A binder for this site on the DUF3240 domain-containing protein had to satisfy different kinds of chemistry at once: a helix rich in acidic side chains, a greasy patch of leucine and valine, and a helix end where aromatic rings lay beside exposed backbone.

Target sequence: MECLLTIFAPPALEEALVDWLLEEERIHGFSTAEIFGHGERESGMTLLEQVAGRQRRVQFLVQTDAAMAADMIRHLREHYAGAGLHYLLTPVIEGGRI

The starting design was a three-helix minibinder of 85 residues: GAAARLARVSDRLGRAVRDNILMFERLLRELPPDAPPARRALFERVHGELLQLEEWYADAKAAFEGGKISAVEYLRQLAQIGGKL

A model of the two together, with the target as the first chain:
């Protein structure tokens, strides 16, 4: 089943995650975006966010299959536990090129 | 490989922590005398917490280089430090 794994990461971890994803041959590409949080403040704001008053994260979008997504989530749990990452795993109803 | 990636993560994170420490030392030196007291207090607290992160980084690096923690545990600690930065 085709899935979209979305990862939200503190900015200081962006390059570590990019390096990891680039080394994974089963991933055929991914995108990143800088995002800013709004609304109620989550516990665990970074030090820089406490000064700026604005939550900033790097969003990763990885379209892959369910088995690879499970492997990626396991990697994140093993190597990045407690680092303030979170993820969404969603099915892809249809993907294609125009 | 994995060892090279871990070394890059460690080097980048150590520099980021150090750079932020220096930035807050400058911010504190340049704070106007009439700035709100709450702003000085915030900068001082963040500076102190950054110093604690630098100690944590140094301890984790020394433990890894001394063979006391695994590469997996080292990356986990580096990631936690980065997640607080």
């Amino acid at each position: 089943m085709e899935c979209l794994l979305t990862i939200f990461a503190p900015p200081a971890l962006e390059e570590a995650l990019v390096d990891w994803l680039l080394e994974e041959e089963r991933i055929h590409g991914f995108s990143t975006a800088e995002i800013f949080g709004h609304g109620e403040r989550e516990s665990g704001m970074t030090l820089l966010e406490q000064v700026a008053g604005r939550q900033r994260r790097v969003q990763f979008l990885v379209q892959t299959d369910a088995a690879m997504a499970a492997d990626m989530i396991r990697h994140l749990r093993e190597h990045y536990a407690g680092a303030g990452l979170h993820y969404l795993l969603t099915p892809v109803i249809e993907g294609g090129r125009i | 490989g994995a060892a090279a990636r871990l070394a890059r993560v460690s080097d980048r994170l150590g520099r980021a922590v150090r750079d932020n420490i220096l930035m807050f030392e400058r911010l504190l030196r340049e704070l106007p005398p009439d700035a709100p007291p709450a702003r000085r207090a915030l900068f001082e607290r963040v500076h102190g917490e950054l110093l604690q992160l630098e100690e944590w980084y140094a301890d984790a690096k020394a433990a890894f280089e001394g063979g006391k923690i695994s590469a997996v545990e080292y990356l986990r600690q580096l990631a936690q430090i980065g997640g607080k930065l």

All structures and binding outcomes described here were computed, and none was measured. Each variant was built on the working design, meaning the best sequence up to that point, and compared with it. Mutations always refer to the binder.

## Lys84→Trp

Lys84, at the end of helix 3, formed a backbone-to-backbone hydrogen bond with target Leu47. Tryptophan here was predicted to be strongly unfavorable. The variant could not be placed reliably on the target, so it is only an inference that the bulky ring disrupted this close backbone approach.

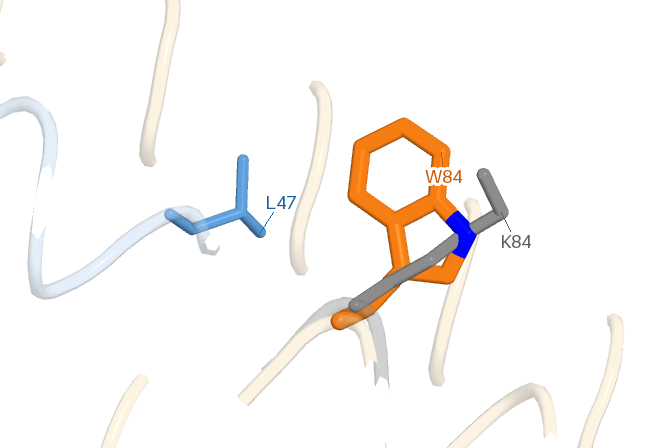
Lys84→Trp overlaid on the working design's pose near target Leu47, with the old side chain gray, the new one orange and the target residue blue. Dashes in these pictures mark polar contacts in a single prediction; the description keeps to bonds found in a majority of the models.

## Arg12→Leu

Arg12 in helix 1 rested against target Glu15 and formed salt bridges with it and Asp19. In a word, the prediction for leucine was worse. No dependable pose emerged, but removing a positive charge beside acidic residues was a plausible cause.

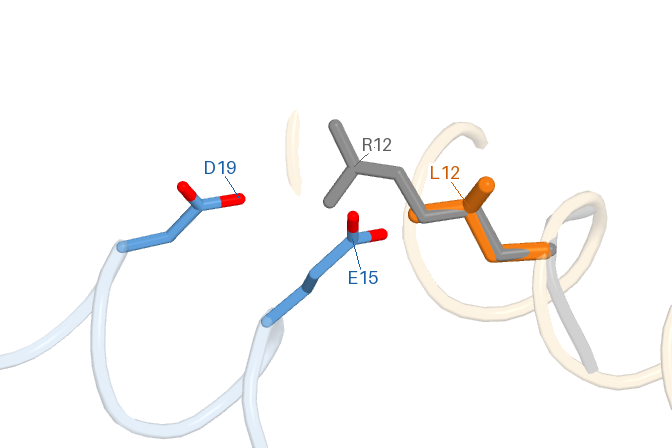
Arg12→Leu overlaid on the working design's pose, with target Glu15 and Asp19.

## Gly1→Ser

The binder's first residue only grazed target Glu23. With serine there, predicted affinity was maintained. The contact stayed marginal, as might be expected at a chain end.

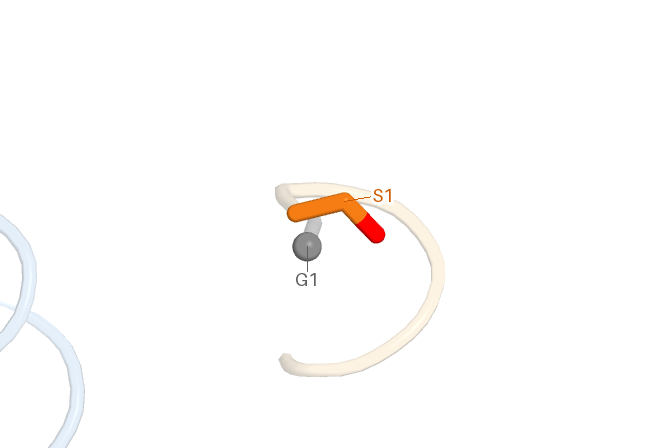
Gly1→Ser, with no target residue near enough to draw.

## Val72→Asn

Val72 in helix 3 lay against target His79. In the asparagine variant, modelled recognition of the target about equalled that of the working design. Asn72 kept the contact, although binder Ala79 lost its contact with target Leu13. Position 72 apparently did not require a hydrophobic side chain.

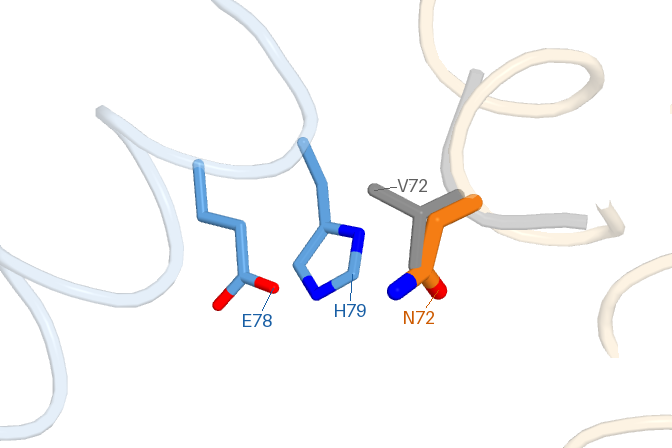
Val72→Asn beside target Glu78 and His79.

## Gly83→Met

Gly83 in helix 3 brushed target Pro10, Leu13, Thr46 and Ala83. Methionine seemed to hurt predicted binding severely, and left no trustworthy pose. Light contacts around a glycine need not mean spare room: the lack of a side chain probably let the helix sit this close.

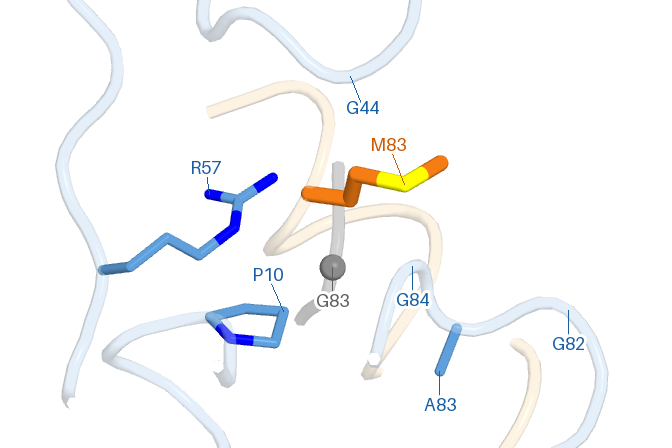
Gly83→Met among target residues including Pro10, Gly82 and Ala83.

## Ala16→Gln

Ala16 in helix 1 had no consistent contact with the target. The computed interaction benefited from glutamine. Gln16 just reached target Ala12, perhaps extending the edge of the interface, though so faint a contact hardly explained the gain. The mutation entered the working design.

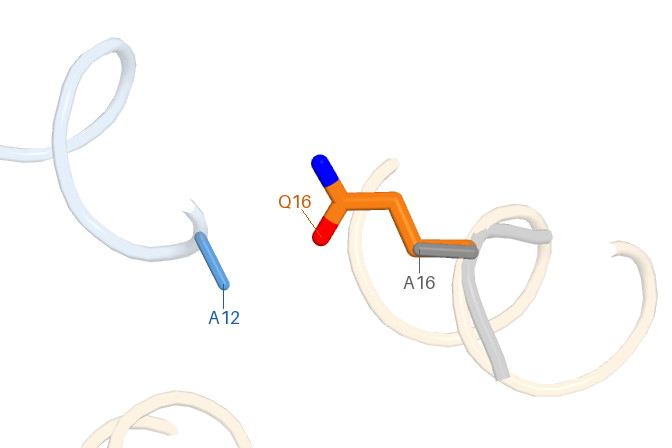
Ala16→Gln near target Ala12.

## Leu75→His

Leu75 in helix 3 sat against target His79 and Tyr80. The change to histidine was predicted to be favorable. His75 preserved that packing and added a hydrogen bond to Tyr80, while binder Arg76 gained contact with target Ala81. A ring able both to pack and to hydrogen-bond likely suited these polar aromatic neighbors better than leucine did. His75 was carried forward.

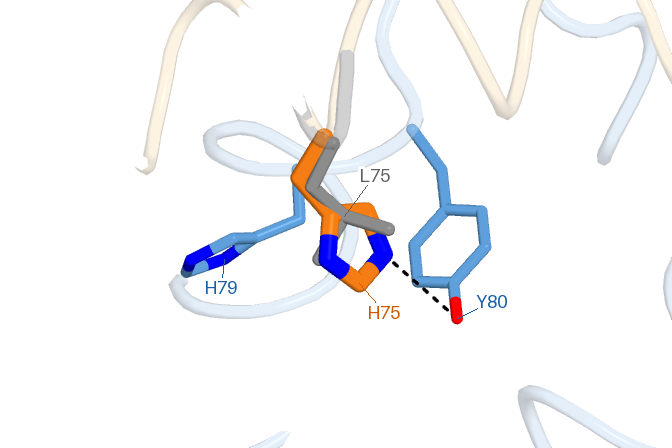
Leu75→His with target His79 and Tyr80.

## Ala79→Ile/Gln80→Glu

In helix 3, Ala79 touched target Tyr80, while Gln80 hydrogen-bonded to the backbone of target Ala81 and lay against Gly82. Put briefly, predicted binding was far worse, and the complex had no reliable pose. Isoleucine may have crowded a space sized for alanine, and glutamate lacks the amide with which glutamine can donate a hydrogen bond. Either mutation could have been responsible.

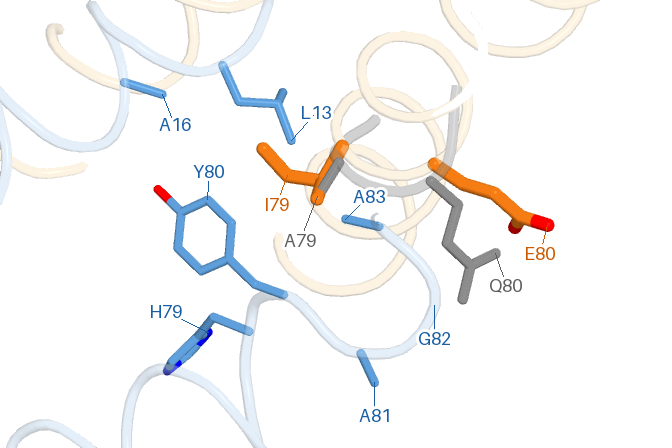
Ala79→Ile/Gln80→Glu with target residues including Tyr80, Ala81 and Gly82.

## Val72→Asp/Gln80→Ile

Val72 contacted target His79, and Gln80 engaged target Ala81 and Gly82. This variant's predicted affinity decreased. Asp72 scarcely reached His79, and Ile80 kept the Gly82 contact but not the hydrogen bond to Ala81. Binder His75 switched its hydrogen bond from target Tyr80 to the His79 backbone, and binder Arg76 came away from Ala81. Both variants that removed the Gln80 amide thus fared poorly, although neither isolated its role.

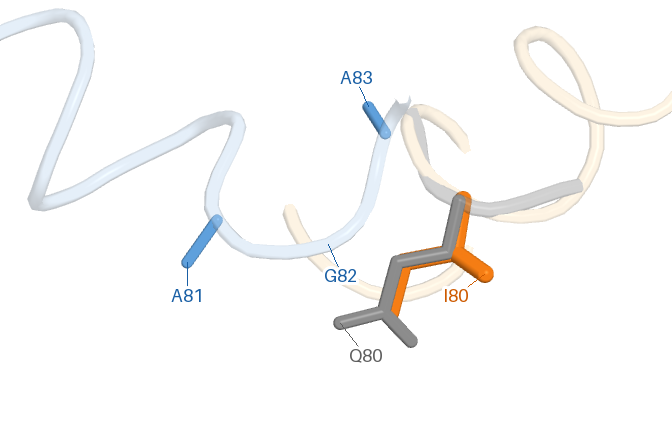
Gln80→Ile beside target Ala81, Gly82 and Ala83.

## Gln16→Met/Glu49→Trp

Gln16 by now rested on target Ala12, and Glu49 in helix 2 on target Leu47. Modelled recognition was poorer than in the working design. Both new side chains kept those partners, and binder Leu85 gained contact with target Leu48. However, binder Asn20, Phe24 and Arg45 lost their respective interactions with target Leu48, Val51 and Gln50. The large tryptophan may have shifted the fit around the hydrophobic patch, but the methionine could also have contributed.

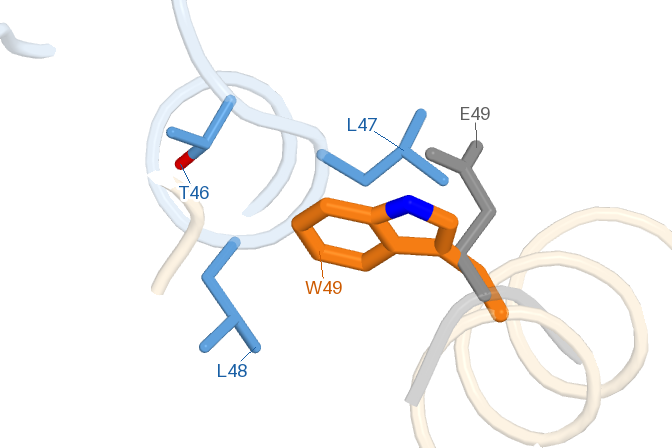
Glu49→Trp beside target Thr46, Leu47 and Leu48.

## Val72→Tyr/Leu85→Ile

Val72 touched target His79, while the terminal Leu85 touched target Ala12 and paired its backbone with that of Leu48. Together, the mutations seemed to hurt predicted binding.

Tyr72 lay against target Glu78 and His79 and bonded to the Glu78 backbone. Ile85 added packing with target Leu48 and a backbone bond to Leu47, and binder His75 gained a bond to the target His79 backbone. Meanwhile, binder Arg76 lost its hold on target Glu78 and Ala81. That loss may have outweighed the gains, a reason to check a mutation's neighbors as well as its own contacts.

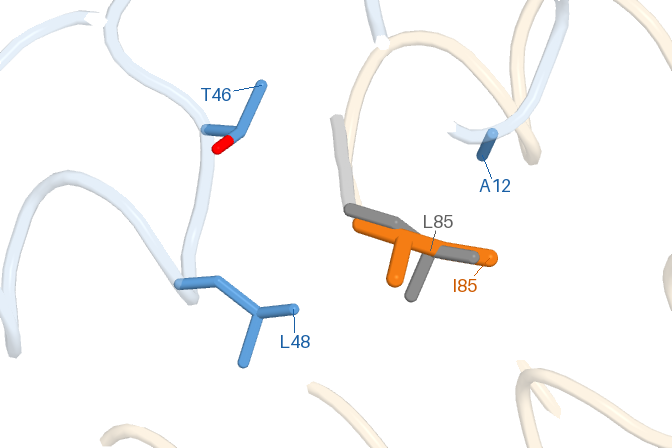
Leu85→Ile with target Ala12, Thr46 and Leu48.

## Arg76→Trp

Arg76 in helix 3 hydrogen-bonded to the backbone of target Glu78 and leaned on Ala81. With tryptophan, the computed interaction suffered greatly, and no convincing pose was found. Arginine's flexible, positively charged side chain suits the exposed carbonyls at a helix end, and a rigid indole probably could not take over that role.

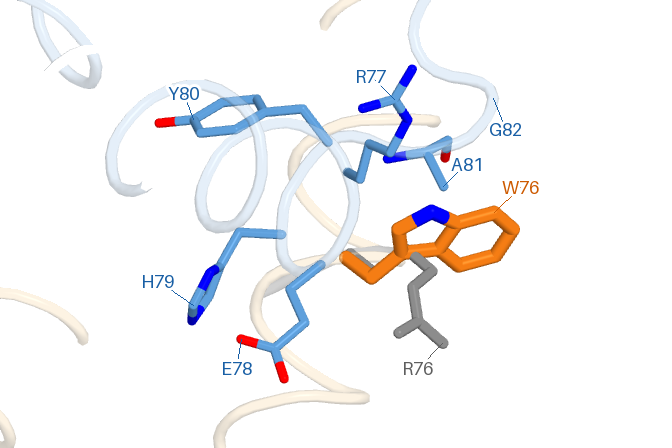
Arg76→Trp overlaid on the working design's pose, with target Arg77 through Gly82.

## Arg12→Leu/Leu53→Tyr

Arg12 contacted target Glu15 and formed a salt bridge with Asp19, while Leu53 in helix 2 only skimmed target Leu47. The prediction for this pair was unfavorable. Leu12 settled against target Glu15 and Ala16, binder Tyr53 and Val46 met Leu47, and binder Gln16 bonded to the backbone of target Ala12. Yet Asp19 lost both the salt bridge and its contact with binder Arg5. Since Arg12→Leu had also ranked worse alone, the missing charge was the likelier cause.

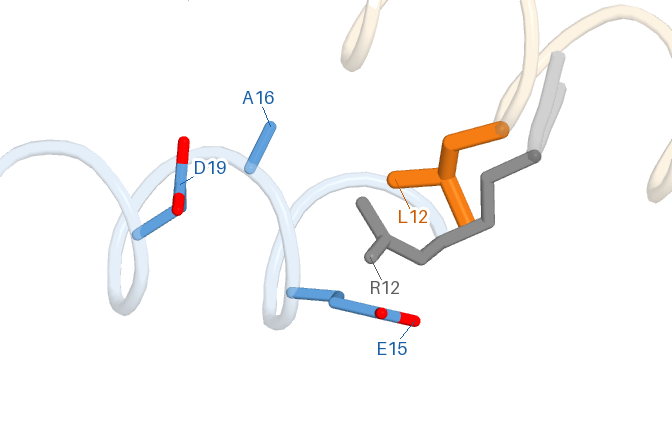
Arg12→Leu with target Glu15, Ala16 and Asp19.

## Val9→Phe/Asn20→Ala

In helix 1, Val9 touched target Ala16 and Asn20 touched target Leu48. The one-word verdict on predicted binding was better. Phe9 spanned target Leu13 and Ala16, whereas Ala20 made no lasting contact. In helix 2, binder Phe43 and Leu53 gained packing with target Val51 and Leu47, respectively. The ring may have buried more hydrophobic surface, and the smaller alanine may have let helix 2 settle closer, but their effects were not separated. Both joined the working design.

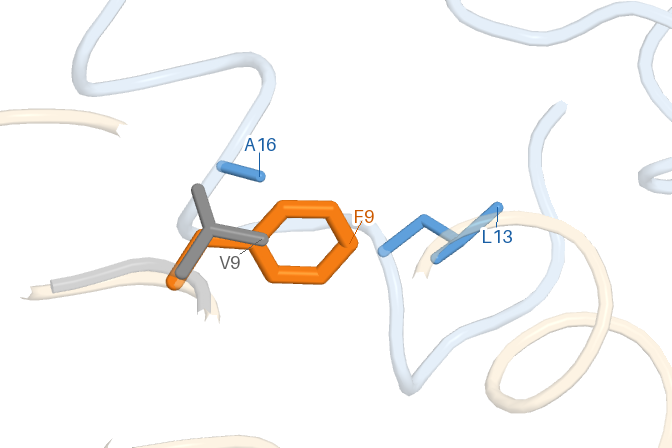
Val9→Phe with target Leu13 and Ala16.

## Arg8→Asn

Arg8 in helix 1 formed salt bridges with target Asp19 and Glu23. The asparagine variant's predicted affinity held about steady, even though Asn8 had no stable contact with the target. Exposed salt bridges often contribute little, and binder Arg5 and Arg12 may have supplied enough positive charge.

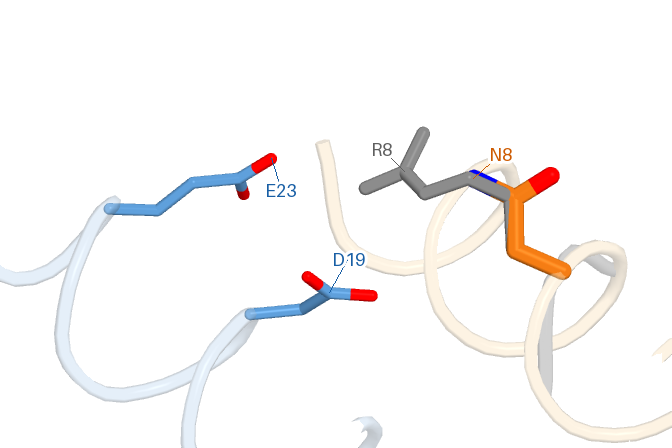
Arg8→Asn with target Asp19 and Glu23.

## Gly1→Ser in a new background

Gly1 still made only glancing contact with target Glu23. With serine, modelled recognition again roughly matched the working design's. This time the Ser1 backbone hydrogen-bonded to Glu23, but such a bond at a mobile terminus was probably worth little.

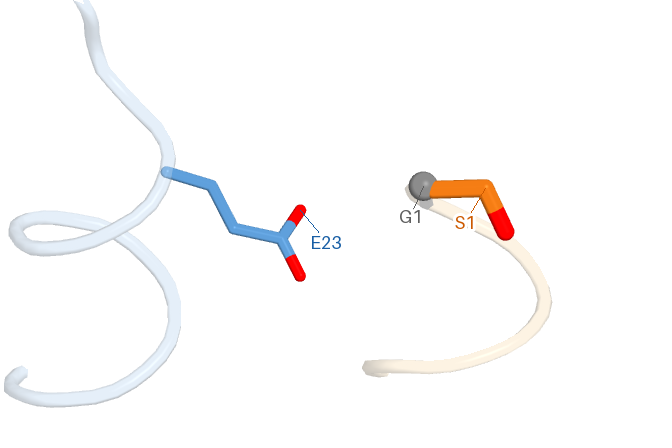
Gly1→Ser near target Glu23.

## Lys84→Arg

Lys84 still met target Leu47 backbone to backbone. Arginine seemed not to matter for predicted binding. It retained that bond, packed against Leu47 and added a hydrogen bond to the backbone of target Met45, with no evident gain. Set beside the tryptophan result, this suggested that a flexible, basic side chain was acceptable as long as the backbone pairing survived.

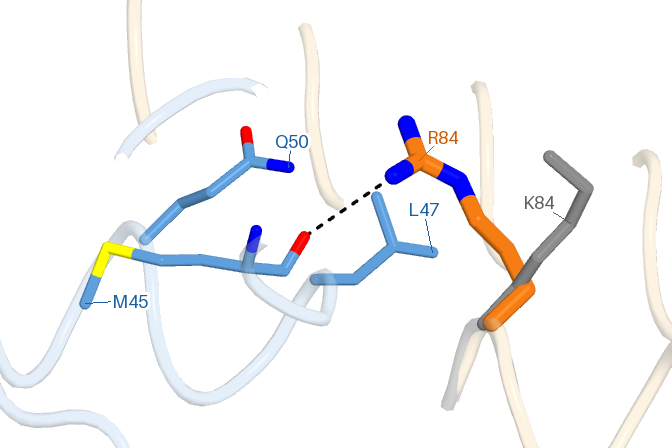
Lys84→Arg with target Met45, Leu47 and Gln50.

## The resulting design

The best design overall carried Val9→Phe/Ala16→Gln/Asn20→Ala/Leu75→His and was predicted to bind far better than the start, with a confidently modelled interface.

Final sequence: GAAARLARFSDRLGRQVRDAILMFERLLRELPPDAPPARRALFERVHGELLQLEEWYADAKAAFEGGKISAVEYHRQLAQIGGKL

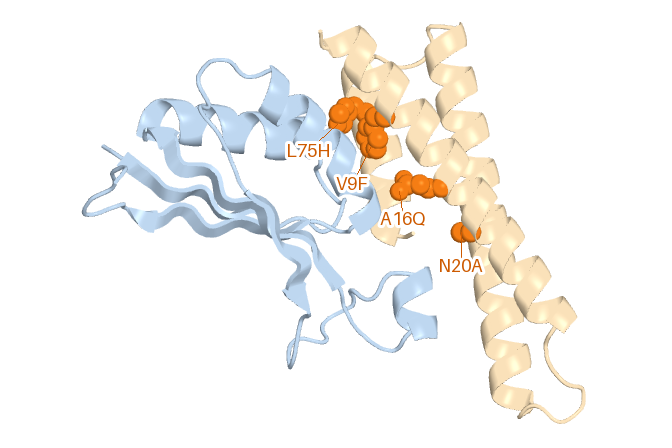
The whole final complex, with the target pale blue, the binder pale orange and the side chains that differ from the start as orange spheres.

## What this target wants from a binder

Along the target's acidic helix, the predictions favored positive charge beside hydrophobic packing. Binder Arg5 paired with target Glu23, and arginine was preferred to leucine at position 12, while Arg8 was dispensable. Glutamine outperformed alanine at position 16. Phenylalanine at position 9, over target Leu13 and Ala16, was favored in combination with alanine at 20.

At the hydrophobic patch of target Leu47, Leu48 and Val51, the favored design offered a largely nonpolar face: Phe24, Leu42, Phe43, Val46, Leu50 and Leu53. Binder positions 84 and 85 added backbone hydrogen bonds, with lysine or arginine about equally acceptable at 84.

Around target Glu78 through Gly82, the predictions favored hydrogen-bonding side chains on the binder: histidine at 75, arginine at 76 and, less certainly, glutamine at 80. They argued most strongly against added bulk in helix 3, namely tryptophan at 76 or 84, methionine in place of Gly83 and possibly isoleucine in place of Ala79, which was tried only alongside Gln80→Glu.